How does a small protein grip a surface where acidic side chains, which prefer water or a positive partner, lie among greasy ones? That is the problem posed by this site on a DUF2004 domain-containing protein from Capnocytophaga, built from helix, strands and loops.

The target sequence: MATYKLPYFGKVILSEDDDYHEIEDVDINGSSVSITIDCMGETPSKAQGTAIQQLLEHLPELDQQIRNEFIKVYRSSEESMVKDYVQIVEEMADEQGEELLTALELTNLNISLFATEFAGFDYTLPEVTDEILVVMVDEDRKIIRFTIES

The starting minibinder, 68 residues long: MAKYRELLKALLEEDEEVAKRLGASRIAFRKNGTIVAEYNVETGEIKILKEDEDIDEVPRFRKVFIRR

Here is the predicted structure of the unmutated complex.
Amino acid sequence: MATYKLPYFGKVILSEDDDYHEIEDVDINGSSVSITIDCMGETPSKAQGTAIQQLLEHLPELDQQIRNEFIKVYRSSEESMVKDYVQIVEEMADEQGEELLTALELTNLNISLFATEFAGFDYTLPEVTDEILVVMVDEDRKIIRFTIES
Amino acid sequence: MAKYRELLKALLEEDEEVAKRLGASRIAFRKNGTIVAEYNVETGEIKILKEDEDIDEVPRFRKVFIRR
């Protein structure tokens, strides 16, 4: 059982008995973001707790890094989920191409310890589409992959 | 089991069309972080991967488009 002083959440206990924490309306670079931490009924290791703290401390920078990665991947000659997302959503949106990626809102950050991927960032255009561009990030804040969810 | 598959199919709504446009061969149903079923876009069949123990609530599923 360990007590953490986390950005946005304040003082929390991360343990098998206190394994789910949520905060809403967190301002990240002008977006209103809901953040969840789910320990999935387990007590995190010290390394996992540190990874959560470090992720939360660097959220504004990581958001910008992810948005830059969207543009880089979109401009690449390779196929990608980023290109596929734009192709589907721009039919319904006012924005096109890279402008659509720039207009995406970060709505949710879901941290899941003991899951396949450590953290998922949900980017979308609310009121325009139900499709979500999800970015998976590991414990070292490395962008692992993109997926489309609905 | 047949009713569960029908419920999952009803949740697909327009997602089959999106999957075809994405070239996705499967749509996974994720409940509380766990993939519990998959829909095969070509065959129309649903494969149950985890039995649902709590069927007395309307489930909240996220649909994940899988290209592979």

Every structure and outcome here is a computed prediction, untested by experiment. Each round alters the parent sequence, meaning the best design so far. Residues belong to the binder unless marked as the target's.

Problem: In the binder's fourth strand, Arg62 forms salt bridges with target Asp122 and Glu149, while Lys63 rests against target Ser150 and shares a backbone hydrogen bond with it. What does R62G/K63R do?

Solution: The variant comes out far behind in the prediction, with no reliable placement on the target. Glycine cannot make those bridges and tends to loosen a strand, so it is the likelier culprit, though the substitutions come together.

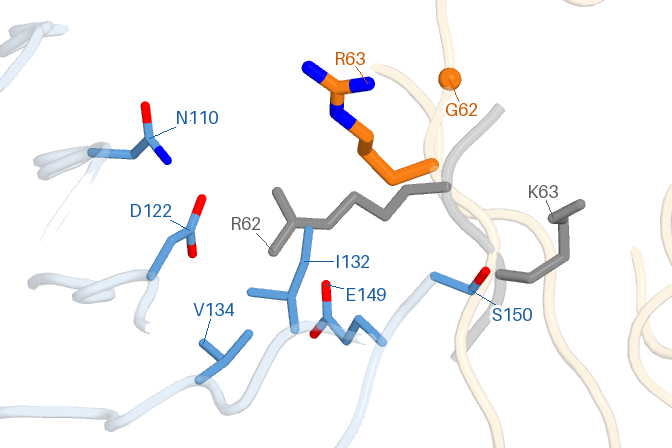
R62G/K63R laid onto the parent's pose near target Asp122, Glu149 and Ser150, with old side chains gray, new ones orange and target residues blue. Only one of the repeated predictions is pictured each time, with dashes for its possible hydrogen bonds; the text counts only contacts that most of the models share.

Problem: Neither Asp52, in a loop, nor Ile66, in the fourth strand, touches the target consistently. How does D52I/I66L fare?

Solution: It is superior by the score and becomes the parent sequence. Neither new residue makes a lasting contact. Arg67 now leans on target Met81, but the contacts do not clearly explain the gain.

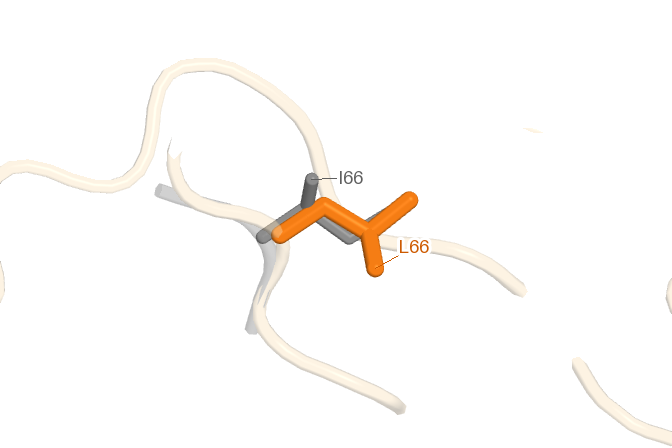
I66L, with no target residue near enough to draw.

Problem: Arg21, in the second helix, lies against target Ile88 and pairs with target Glu91. Arg30, in the first strand, pairs with target Glu149, and Arg62 has its bridges and touches target Ile132. What follows from R21Y/R30M/R62N?

Solution: The design falls far behind and has no dependable pose. Removing positive partners from an acidic surface is the probable cause, although no single arginine can be blamed.

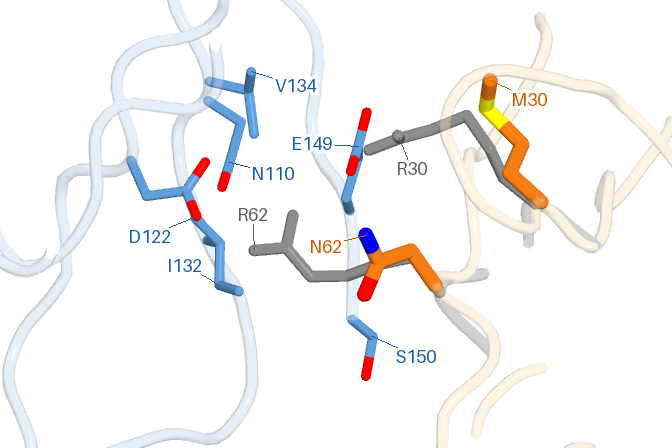
R30M/R62N laid onto the parent's pose near target Asp122, Ile132 and Glu149.

Problem: Leu22, in the second helix, contacts target Asp84 and Ile148, and loop residue Asn32 grazes target Asp38. What about L22Y/N32R?

Solution: This pair comes out ahead and is carried forward. Tyr22 keeps leucine's contacts and adds target Tyr85, Ile88 and Glu131, while Arg32 forms a salt bridge with target Asp38. Broader packing, the new charge pair or both may be responsible.

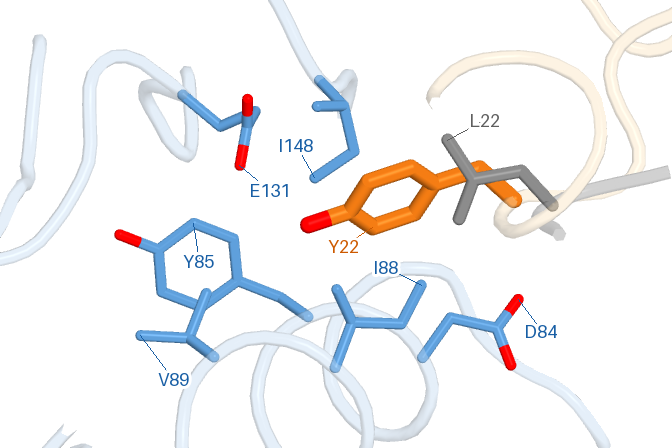
L22Y among target Asp84, Tyr85, Ile88, Glu131 and Ile148.

Problem: Asp15, also in the second helix, only brushes target Ser150, whereas Tyr22 covers the patch around target Ile88. Where does D15I/Y22D land?

Solution: It is far inferior by the score. Ile15 has no stable contact, and Asp22 retains target Ile88 but sits near the negative target Glu131, which Val18 stops packing against. Repulsion and lost packing plausibly outweigh new contacts from Arg30 to target Glu117 and Ile35 to target Thr116.

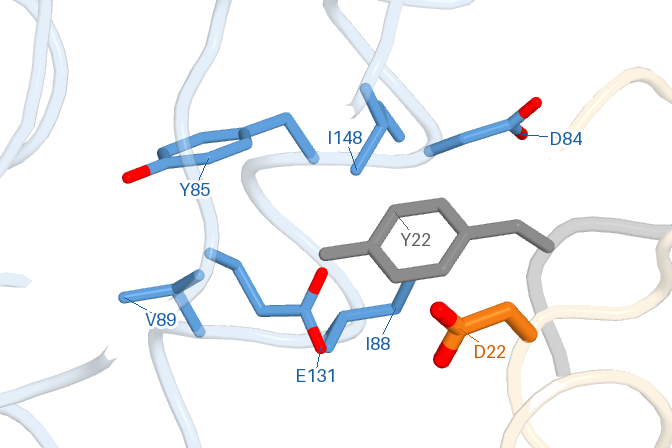
Y22D beside target Asp84, Ile88 and Glu131.

Problem: Lys63 and Phe65 bond backbone to backbone with target Ser150 and Ile148, respectively, and the phenyl ring lies against both. What happens with K63R/F65V?

Solution: The prediction puts it behind the parent sequence. The backbone bonds survive and Arg63 rests on target Ser150, but Val65 no longer reaches that serine. Valine suits a strand, yet probably fills less of this space than the ring.

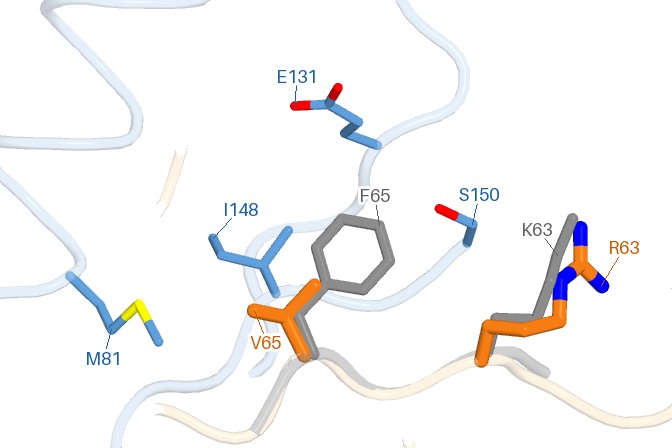
K63R/F65V with target Met81, Glu131, Ile148 and Ser150.

Problem: Phe65 sits on target Ile148. In the flanking loops, Phe61 has no regular partner, and Arg67 touches target Met81 and bridges to target Asp84. What is the effect of F61M/F65N/R67F?

Solution: The variant comes out far behind, and its position on the target is uncertain. Losing both a greasy ring and a salt bridge could explain this, but their shares cannot be separated.

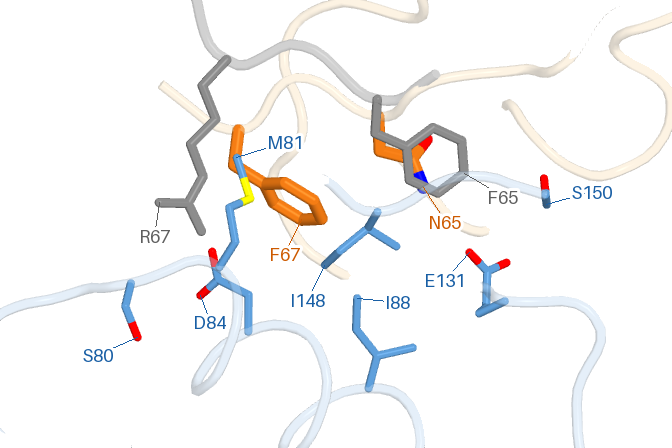
F65N/R67F near target Met81, Asp84, Ile148 and Ser150.

Problem: Val18, in the second helix, presses against target Glu131, and Phe65 against target Ile148 and Ser150. How does V18I/F65V compare?

Solution: By the score, it is far inferior. Ile18 merely skims target Ile88 and Glu131. Val65 keeps its backbone bond but packs against target Met81 instead, Tyr22 loses target Tyr85, and Val64 gains target Thr147. A second setback involving F65V suggests that the ring matters, and Ile18 may add to the cost.

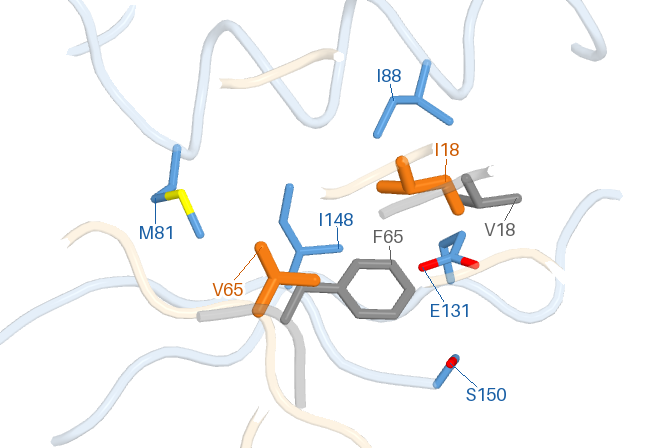
V18I/F65V with target Met81, Ile88, Glu131 and Ile148.

Problem: Glu16, in the second helix, and Ala24, in the following loop, make no persistent contact, while Lys63 bonds to the backbone of target Ser150. What comes of E16L/A24F/K63R?

Solution: It comes out ahead, and all three substitutions are kept. Phe24 settles against target Met81, Asp84 and Ile88, Arg63 adds packing on target Ser150, and Leu16 stays unengaged. Tyr22 trades target Asp84 and Tyr85 for target Gln87 and a hydrogen bond to target Glu91. Val18 loses target Glu131, and Val64 gains target Thr147. The new ring covering the target's helical patch is an attractive explanation, but it is not tested alone.

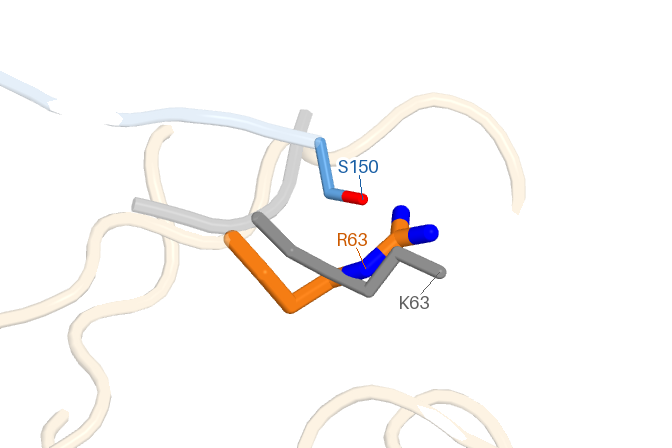
K63R beside target Ser150.

Problem: Asp15 now hydrogen-bonds to target Ser150, close to the like charge of target Glu131, and Phe61 still lacks a partner. What does D15E/F61H bring?

Solution: The result is about level, so the parent sequence stays. Glu15 keeps the hydrogen bond without the close charge, and His61 finds no steady contact. Any relief from repulsion seems to count for little.

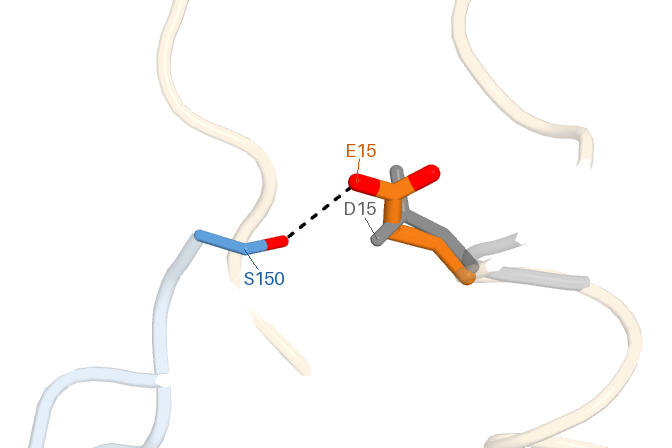
D15E beside target Ser150.

Problem: Asp15 has those same neighbors, and Ile46, in the third strand, has no consistent target contact. What about D15E/I46L?

Solution: Again the prediction is roughly even, and neither substitution is kept. Glu15 only grazes target Ser150, Arg63 gains a hydrogen bond to that serine's backbone, and Leu46 engages nothing. Position 15 apparently accepts either acid.

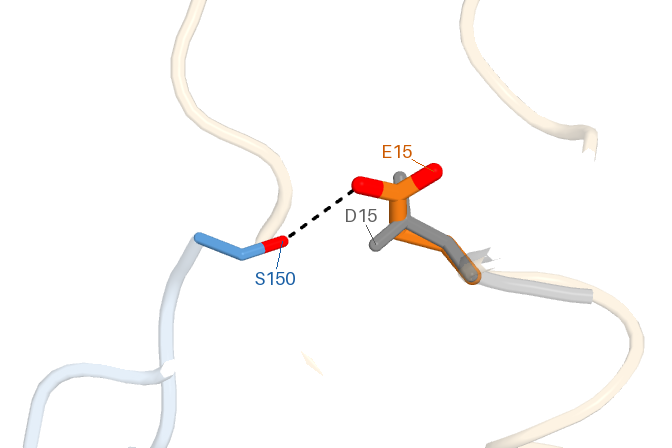
D15E and target Ser150.

Problem: Tyr22 contacts target Gln87 and Ile88 and hydrogen-bonds to target Glu91, while Arg67 bridges to target Asp84. How does Y22I/R67H do?

Solution: It roughly ties with the parent sequence, which is retained. Ile22 lies against target Asp84, Gln87 and Ile88, His67 meets target Met81, and Phe24 loses target Ile88. New packing may offset the missing polar bonds, so neither bond looks indispensable.

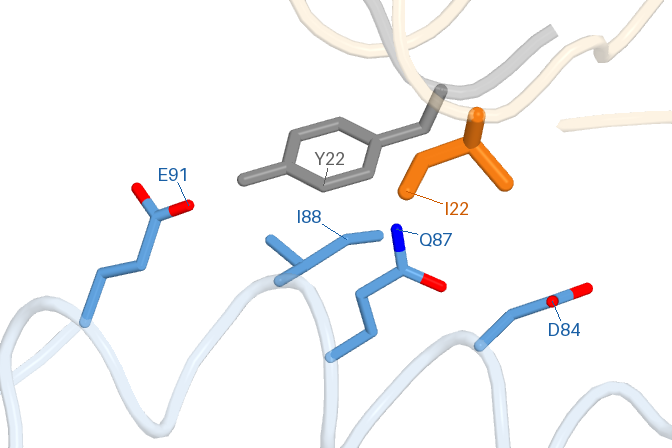
Y22I among target Asp84, Gln87, Ile88 and Glu91.

Problem: Lys31, in the first strand, has no lasting contact with the target, and neither does Ile46. What does K31Y/I46L do?

Solution: It is superior by the score and takes over as the parent sequence. Neither new side chain holds the target, but Arg32 gains a salt bridge to target Asp19, while Arg62 loses packing against target Glu149 and keeps its bridge. Tyr31 might help position its neighbor, though that is conjecture.

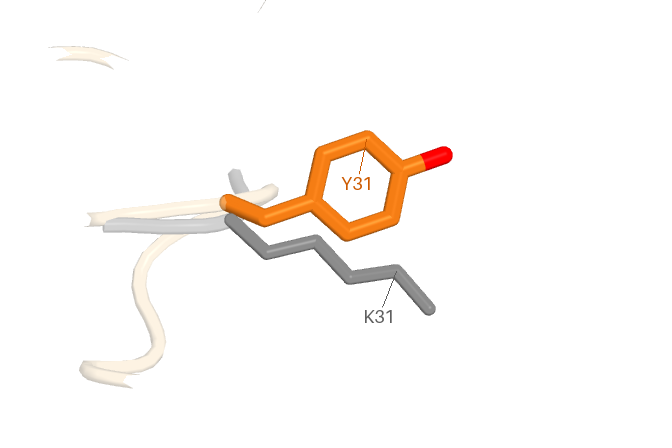
K31Y, with no target residue close enough to show.

Problem: Arg32 bridges to target Asp19 and Asp38, and Gly33, in the same loop, lightly touches target Ser112, Ala115 and Thr116. Where does R32E/G33F stand?

Solution: It comes out behind. Phe33 spreads over target Asp38, Met40, Ser112 and Ala115, and packing shifts elsewhere, but Glu32 has no partner. The added surface probably cannot repay replacing a positive charge with a negative one beside the target's aspartates.

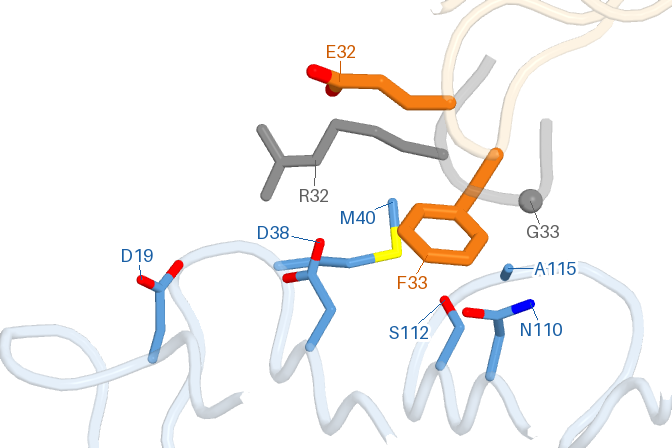
R32E/G33F near target Asp19, Asp38, Met40, Ser112 and Ala115.

Problem: Arg21 pairs with target Glu91, and Phe65 meets target Ile148 through both backbone and ring. What follows from R21F/F65Y?

Solution: The variant is far inferior by the score, and no trustworthy pose emerges. Phenylalanine cannot replace the salt bridge, and tyrosine's hydroxyl may be costly to bury. Either could account for the drop.

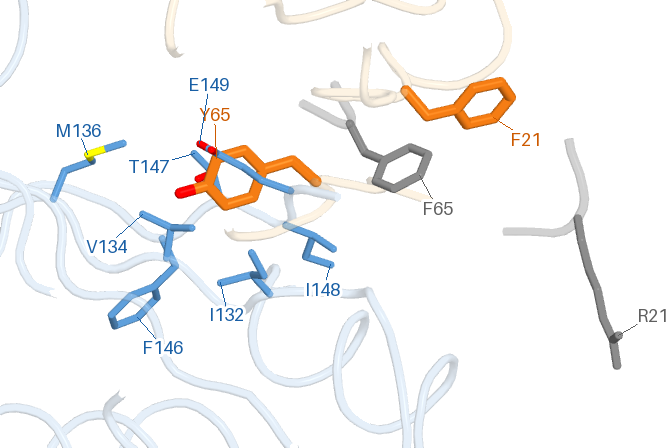
R21F/F65Y laid onto the parent's pose near target Thr147, Ile148 and Glu149.

Problem: Val18 has only glancing contact with target Ile88 and Glu131, and Arg21 still pairs with target Glu91. How does V18S/R21K fare?

Solution: This round comes out behind in the prediction. Lys21 preserves the bridge, but Ser18 has no stable contact, and Asp15 loses its hydrogen bond to target Ser150. Serine may support the helix less well, or lysine may be an imperfect stand-in for arginine.

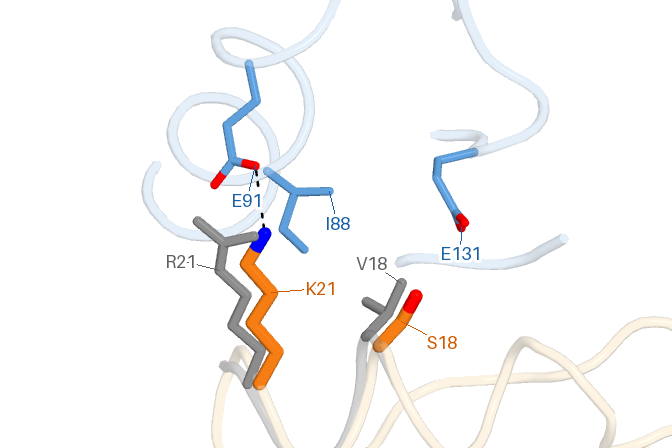
V18S/R21K with target Ile88, Glu91 and Glu131.

The best design overall therefore carries E16L/L22Y/A24F/K31Y/N32R/I46L/D52I/K63R/I66L. It comes out far ahead of the start, with a confidently predicted interface.

Its sequence: MAKYRELLKALLEEDLEVAKRYGFSRIAFRYRGTIVAEYNVETGELKILKEIEDIDEVPRFRRVFLRR

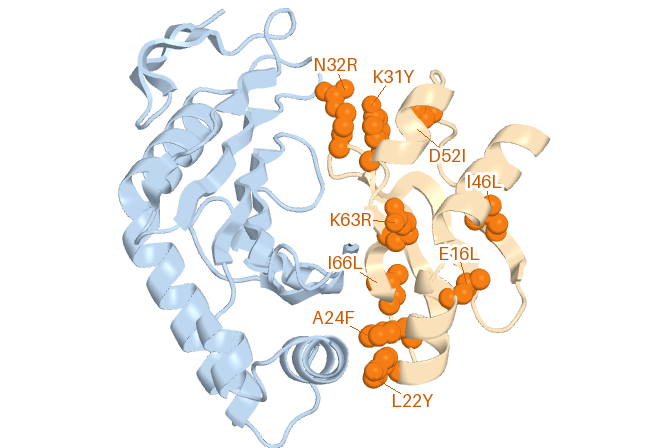
The whole final complex, with the target pale blue, the binder pale orange and side chains that differ from the start as orange spheres.

What, then, does this target want? The predictions favor a binder strand that pairs with the backbone of target Ile148 and Ser150 through positions 65 and 63, with phenylalanine at 65. Around it they favor arginines facing acids: Arg62 at target Asp122 and Glu149, Arg30 at target Glu149, Arg32 at target Asp19 and Asp38, and Arg21 at target Glu91. Over the helical patch around target Ile88 they favor bulky, largely nonpolar side chains, such as tyrosine or isoleucine at 22 and phenylalanine at 24. Positions 15 and 67 show some latitude.

They disfavor stripping away those arginines, putting acids at 22 or 32, and making position 65 smaller or more polar, and neither variant that replaces Val18 matches its parent. Because the substitutions always come in groups, each of these preferences remains an inference.